Side-chain replacements in an antibody Fv against a ribbon-helix-helix protein

The target was a ribbon-helix-helix domain-containing protein from Acetobacteraceae. Its site comprised helical surfaces and an intervening loop, with both acidic and hydrophobic side chains.

Target sequence: MCNLLQGRDPADFAQTSRSVRLSGRSTSVRLERVFWDALGEIATAEGVSVPRLIALLHDEAEDWFGDIDNLASLLRAACILYRRRSP

Starting Fv: VH: QVQLVQSGAEVKKPGASVKVSCKASGYTFTDYAMHWVRQAPGQGLEWMGRISKSGSNTKYAPRLQDRVTMTRDTSTSTVYMELSSLRSEDTAVYYCARGPPGRFGYFLGFDYWGQGTTVTVSS VL: DVVMTQSPLSLPVTLGQPASISCKSSQSLLNMLGDNLLNWFQQRPGQSPRRLIYKASNRASGVPDRFSGSGSGTDFTLKISRVEAEDVGVYYCMQSLKLPPTFGQGTRLEIK

This is the structural model for those sequences.
Amino acid sequence: MCNLLQGRDPADFAQTSRSVRLSGRSTSVRLERVFWDALGEIATAEGVSVPRLIALLHDEAEDWFGDIDNLASLLRAACILYRRRSP
Amino acid sequence: QVQLVQSGAEVKKPGASVKVSCKASGYTFTDYAMHWVRQAPGQGLEWMGRISKSGSNTKYAPRLQDRVTMTRDTSTSTVYMELSSLRSEDTAVYYCARGPPGRFGYFLGFDYWGQGTTVTVSS
Amino acid sequence: DVVMTQSPLSLPVTLGQPASISCKSSQSLLNMLGDNLLNWFQQRPGQSPRRLIYKASNRASGVPDRFSGSGSGTDFTLKISRVEAEDVGVYYCMQSLKLPPTFGQGTRLEIK
């Protein structure tokens, strides 16, 4: 049925934390390596750094909604949606 | 069924204040931000601001920032918009409009609107 | 602010005939995820606005399939394949890419 995880590097699912500066404050973001790699690919494609990409996504959500319940969840969702985008 | 029911029409004199209520039902009130949009007679739509789902964060249109205050009361599922120092050009229909959750970092427009509250400012 | 320009501002249409409304933005509405953050609303006489289209081409729930949206970047179109009497009203486009959201001037659709 599903062999998706068979043969995958276990490090792909290891979580690491990185500090980012959001609204003038240092914030810790904890994500699985596969999502850090995806953010790196997006940042490269968009011509920005990963910290800058995270700040842009955070600031847009804060502007429209004012509250962000789970930044890590927002970032994971962005990674998935970016891959599904037209070109 | 989602409903946004607003308070009744108001007639005010210049310099007064008005406070419009918007009572929400049919969904989890605390999952959505609320926006306010107004429409002057025979004219288009103007965004006034929004209040976050928790009520702790507000953002207002710059032209109105020093005269508008938005609050919300979770116990009654009601959002309020207060506009002070009223002028004749504030005569309009005022709408509350629900903002879908920003799961993906961008806004998908206003999916439900209140019925509108007419505020008339005349001397 | 992003300026939204609609044309025509007045649109008389014969029942059963198609209608087309143009909306142009002063800057691209395409976000990094490839979505065009352009919305269409209908406001029937005496009523509040109703969302018809979001993300340029997605019909909102309960909107008849005779309504369709298209376009990308700065140029967008709302089409009604066959106009019905209930379609009378004012149609607005709105960009939702940048705060503050901004609306077109509106297009008044009338039956000839």

All structures and binding outcomes described here came from computation, and none from experiment. Residues were numbered sequentially along each chain, with antibody residues marked heavy or light. Each candidate carried one replacement and was compared with the template, the best design up to that point.

1. Heavy S52A rendered the binder neither more nor less potent in the prediction. In CDR-H2, serine had packed against target Gly66 and hydrogen-bonded to Asp67. Alanine kept only the packing, suggesting that the hydroxyl was dispensable.

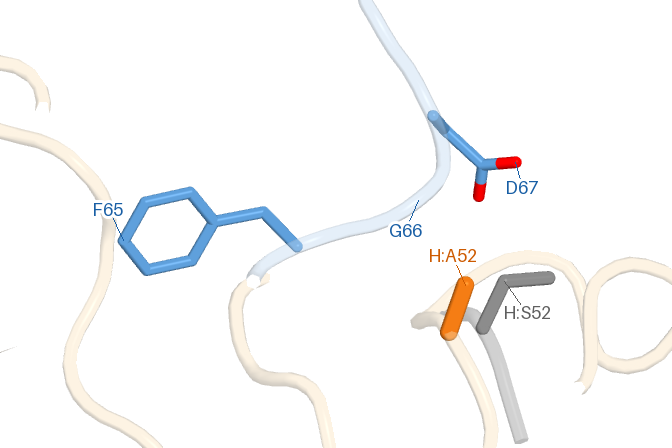
Heavy S52A beside target Phe65, Gly66 and Asp67, with the old side chain gray, the new one orange and the target residues blue. Throughout, dashed lines are the polar contacts of just the one model drawn; a bond that most other predictions lack is treated as absent in the text.

2. As a result of light L99I, predicted affinity was neither gained nor lost. Both isomers rested against target Asp63 and Trp64, so this CDR-L3 contact appeared to tolerate either branching pattern.

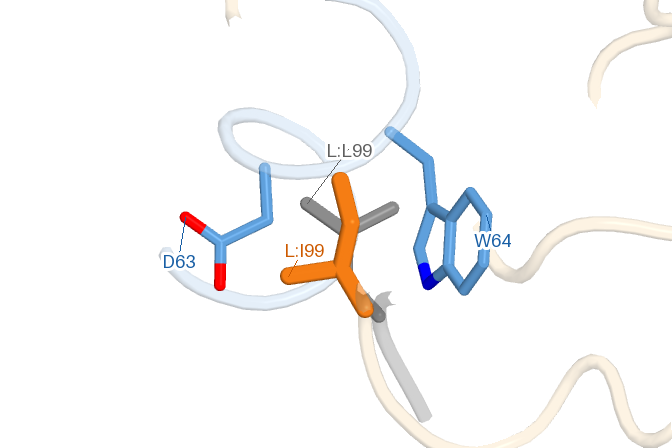
Light L99I with target Asp63 and Trp64.

3. Binding was modelled for heavy F107I, which neither helped nor hurt. This CDR-H3 position lost its packing against target Trp64 and Phe65. Heavy His35 and Pro100, respectively, took up contacts with those rings, possibly compensating.

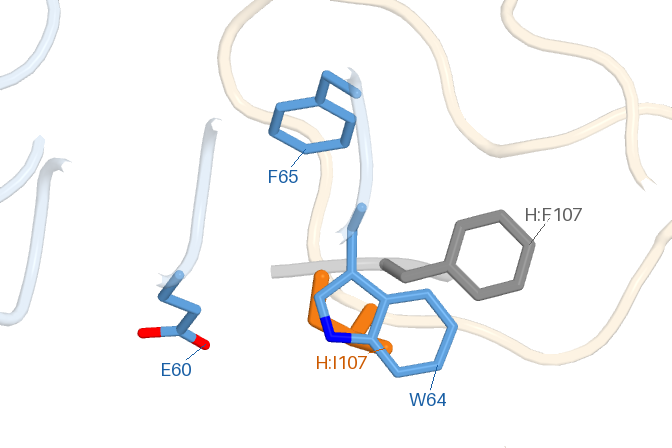
Heavy F107I with target Glu60, Trp64 and Phe65.

4. For light K98Q, the computed binding call was unchanged relative to the template. Lysine and glutamine alike only grazed target Trp64 from CDR-L3, so the positive charge probably contributed little.

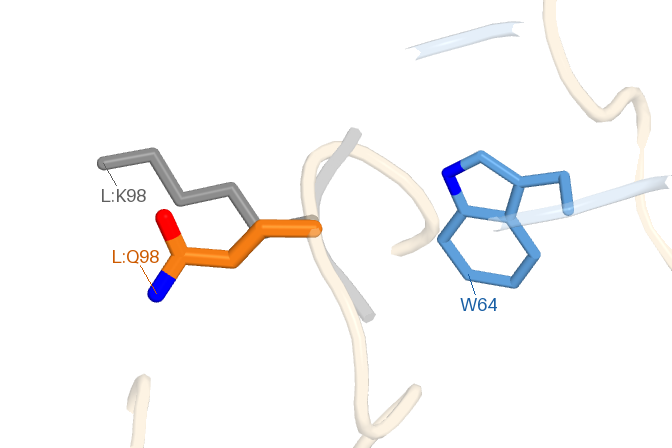
Light K98Q with target Trp64.

5. If the binder took on heavy K59N, its engagement was expected to be impaired. The CDR-H2 lysine had formed a salt bridge with target Asp63, which the shorter, neutral asparagine could not reproduce. That explanation remained tentative because the candidate could not be placed reliably on the target.

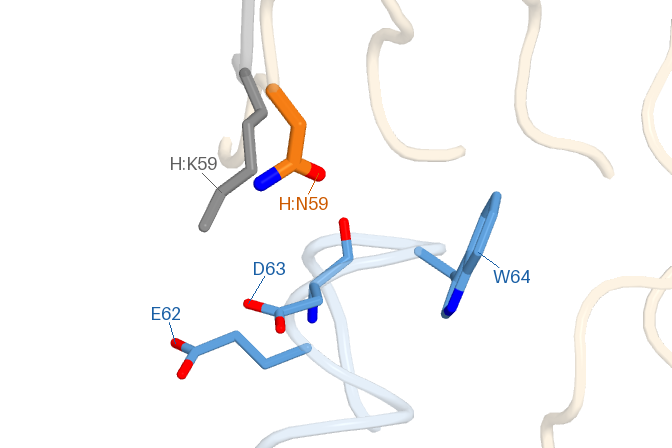
Heavy K59N laid onto the earlier design's pose, with target Glu62, Asp63 and Trp64.

6. Against the target, the heavy S56G form was predicted to perform on a par with the template. The CDR-H2 serine had only brushed target Asp67, and glycine made no lasting contact, so there was apparently little to lose.

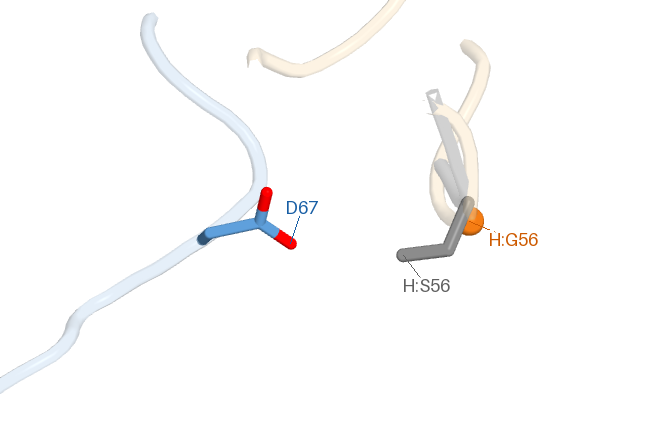
Heavy S56G with target Asp67.

7. Heavy R50H rendered the binder less potent in the model. From CDR-H2, arginine had hydrogen-bonded to the backbone of target Glu62, Asp63 and Trp64 while lying against Trp64. Histidine probably lacked the reach and donors for this network, although its complex could not be modelled with confidence. The starting design remained the template.

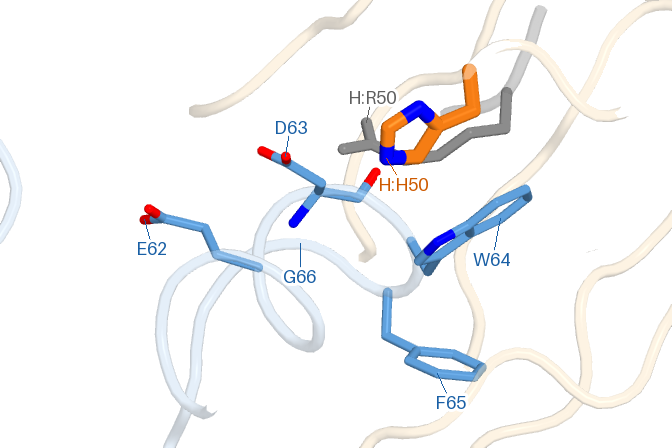
Heavy R50H with target Glu62 through Gly66.

8. As a result of light L33F, a large amount of predicted affinity was gained. Leucine in CDR-L1 had contacted target Leu81 and Tyr82. Phenylalanine kept both and added Ala78, while neighbouring light Met32 also reached target Tyr82. The broader ring plausibly covered this hydrophobic helical surface more fully. This candidate became the template.

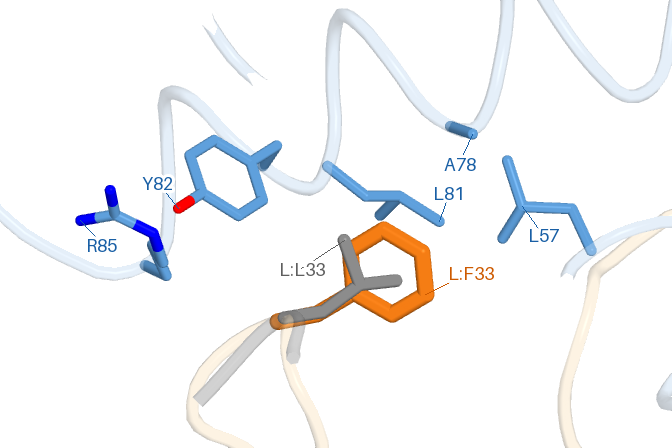
Light L33F with target Leu57, Ala78, Leu81 and Tyr82.

9. Binding was computed for heavy R103Y, which helped. The CDR-H3 arginine had hydrogen-bonded to target Ser73. Tyrosine instead packed against target Phe65, Ile68, Asn70 and Leu74, and hydrogen-bonded to the Asp69 side chain and the backbone of Asp69 and Asn70. A ring tipped with a hydroxyl seemed to suit this mixed surface. Heavy His35, Lys53 and Phe104 gained packing contacts, whereas heavy Phe107 lost its own. The replacement was carried forward.

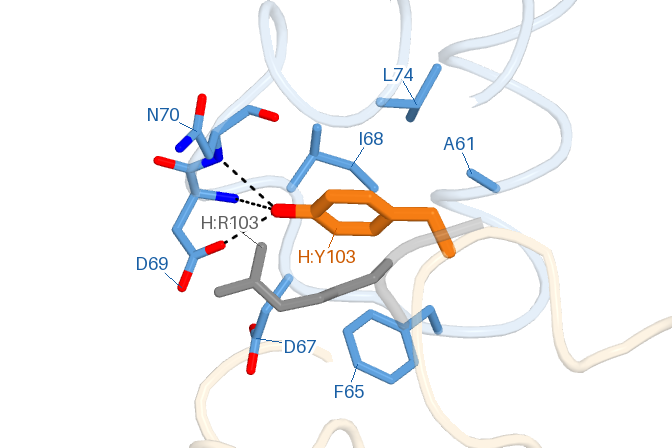
Heavy R103Y with target Phe65, Ile68, Asp69, Asn70 and Leu74.

10. The light S96Y form was predicted to perform worse than the template. Both residues met target Trp64 from CDR-L3, but with tyrosine, heavy Tyr106 lost that contact. Heavy Tyr103 also lost a hydrogen bond to target Asp69, and heavy Pro100 replaced heavy Lys53 against target Phe65. The added bulk may have unsettled the nearby heavy-chain loops.

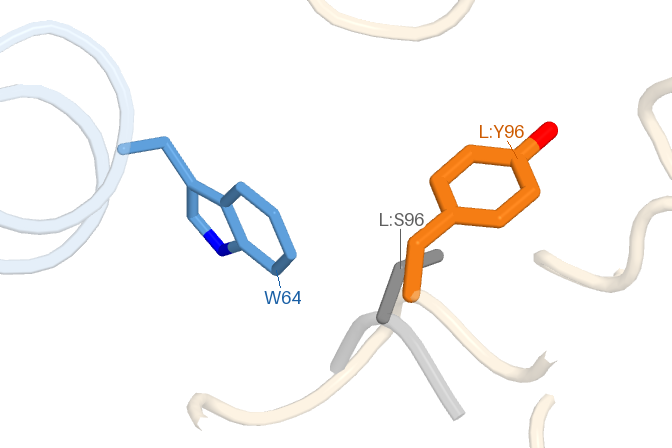
Light S96Y with target Trp64.

11. With heavy A33F, engagement was expected to be impaired. The CDR-H1 alanine had scarcely reached target Trp64 and Phe65. Phenylalanine packed against Phe65, but heavy Ser52 lost contact with target Gly66, as did heavy Lys53 with target Asp67. The ring was possibly too large to fit without disturbing its surroundings.

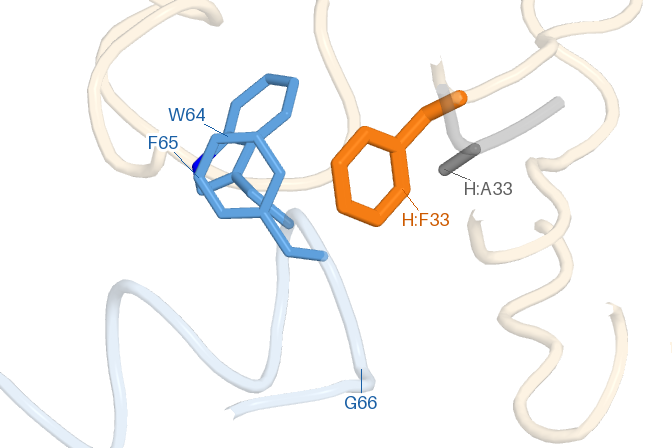
Heavy A33F with target Trp64, Phe65 and Gly66.

12. Heavy R50K rendered the binder far less potent in the prediction. In this template, arginine bonded to the backbone of target Glu62 and Asp63, whereas lysine kept only the Asp63 bond and lay against Trp64. Heavy His35, Ser52 and Lys53 lost packing contacts, although heavy Phe107 regained one. Positive charge alone appeared insufficient without arginine's branched array of hydrogen-bond donors.

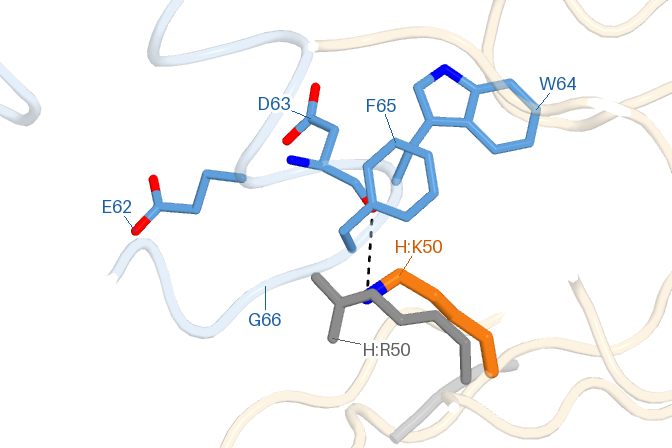
Heavy R50K with target Glu62 through Gly66.

13. Following heavy S54H, computed affinity was neither gained nor lost. The CDR-H2 serine had bonded to target Asp67 through both backbone and side chain. Histidine merely skimmed Asp67 and Asp69, and heavy Lys53 lost its backbone bond to target Asp67. These bonds apparently added little, perhaps because water could substitute. The template kept serine.

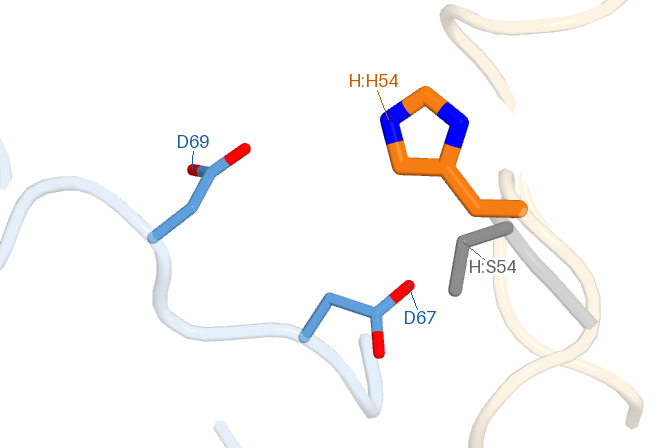
Heavy S54H with target Asp67 and Asp69.

14. Binding was modelled for heavy A33V, which helped. Valine turned alanine's marginal contact with target Phe65 into packing, and heavy Arg50 settled against target Trp64. Heavy Lys53 lost its contacts with target Asp67 and its salt bridge to Asp69, so the similar Asp67 losses under heavy A33F were unlikely to explain that result alone. Valine probably filled a space too small for phenylalanine. This candidate became the template.

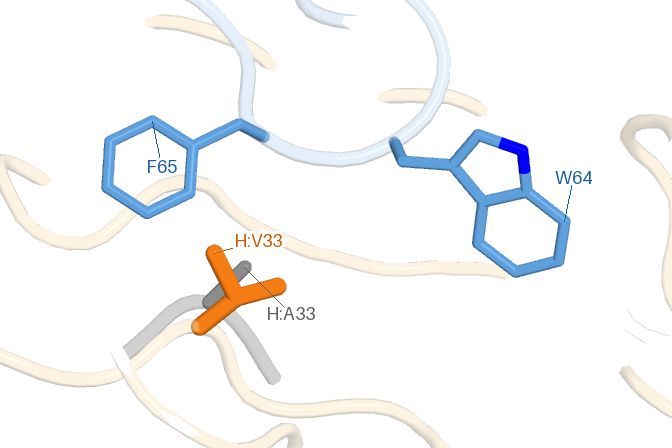
Heavy A33V with target Trp64 and Phe65.

15. For heavy Y103R, predicted binding was weakened relative to the template. The restored arginine only grazed target Ala77, giving up tyrosine's packing against Phe65, Ile68 and Leu74 and its bonds to Asp69 and Asn70. Heavy Phe104 also parted from target Leu74 and Ala77. A recovered salt bridge between heavy Lys53 and target Asp69 evidently did not compensate.

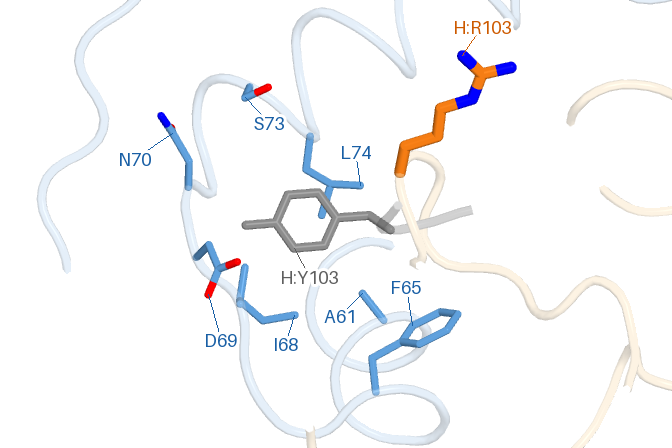
Heavy Y103R with target Phe65, Ile68, Asp69, Asn70 and Leu74.

16. If the binder took on heavy R50S, its engagement was expected to be impaired. Serine made no persistent contact and was presumably too short to reach the backbone of target Glu62 through Trp64, which arginine had held. Heavy His35 and light Ser96 also lost contact with target Trp64. The contacts did not explain why lysine had cost more in the preceding template.

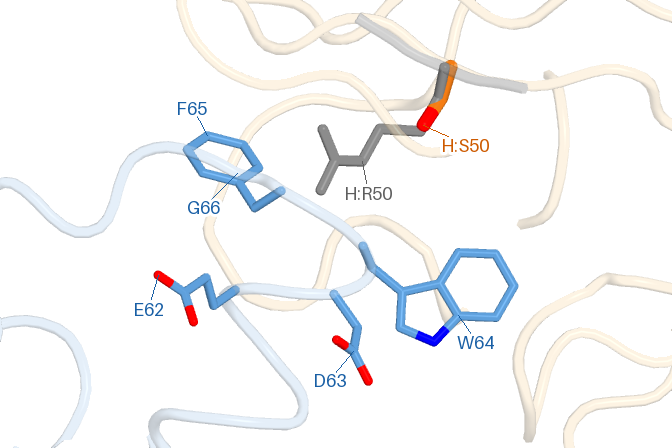
Heavy R50S with target Glu62 through Gly66.

17. Against the target, the light F33S form was predicted to perform far worse than the template. Phenylalanine had covered target Leu57, Ala78, Leu81 and Tyr82, whereas serine made only glancing contact with Leu81, Tyr82, Arg85 and Ser86. Heavy Arg50, Lys53 and Tyr103 also lost contacts. A small polar side chain probably left the hydrophobic patch poorly covered.

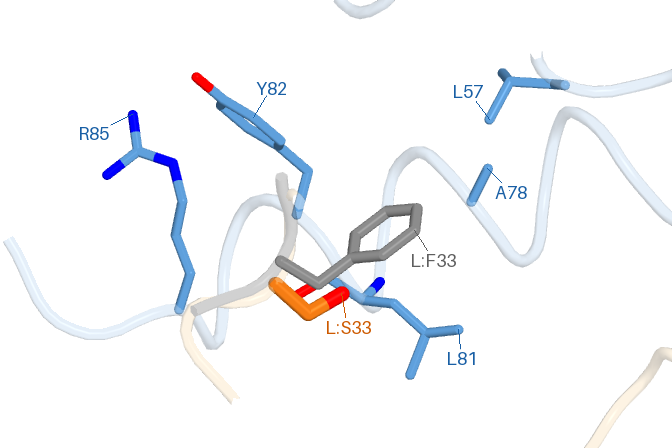
Light F33S with target Leu57, Ala78, Leu81, Tyr82 and Arg85.

The best design overall was candidate 14, which combined light L33F, heavy R103Y and heavy A33V. It was predicted to bind far better than the starting Fv, and its interface was modelled with confidence.

Final Fv: VH: QVQLVQSGAEVKKPGASVKVSCKASGYTFTDYVMHWVRQAPGQGLEWMGRISKSGSNTKYAPRLQDRVTMTRDTSTSTVYMELSSLRSEDTAVYYCARGPPGYFGYFLGFDYWGQGTTVTVSS VL: DVVMTQSPLSLPVTLGQPASISCKSSQSLLNMFGDNLLNWFQQRPGQSPRRLIYKASNRASGVPDRFSGSGSGTDFTLKISRVEAEDVGVYYCMQSLKLPPTFGQGTRLEIK

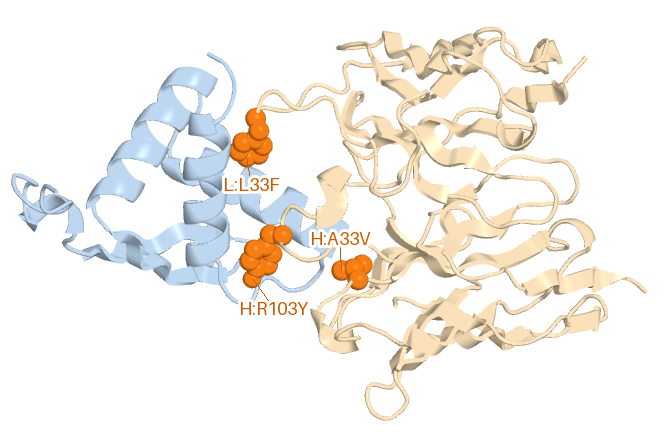
The final complex, with the target pale blue, the binder pale orange and the side chains from light L33F, heavy R103Y and heavy A33V as orange spheres.

Taken together, the predictions favored aromatic side chains at two places. At light position 33, facing target Leu57, Ala78, Leu81 and Tyr82, phenylalanine far outranked leucine and serine. At heavy position 103, tyrosine combined packing against target Phe65, Ile68 and Leu74 with hydrogen bonds to the loop. The predictions also favored arginine at heavy 50 for the backbone of target Glu62 through Trp64, lysine at heavy 59 for target Asp63, and a modest hydrophobic residue, valine, at heavy 33 for target Phe65. Heavy Phe104 and light Met32 added helical packing but were not varied.

The changes to avoid, by the same predictions, were exchanging heavy Arg50, even for lysine, shortening and neutralizing heavy Lys59, placing a small polar residue at light 33, and adding large rings at heavy 33 or light 96. Heavy positions 52, 54, 56 and 107 and light positions 98 and 99 each tolerated the one replacement tried.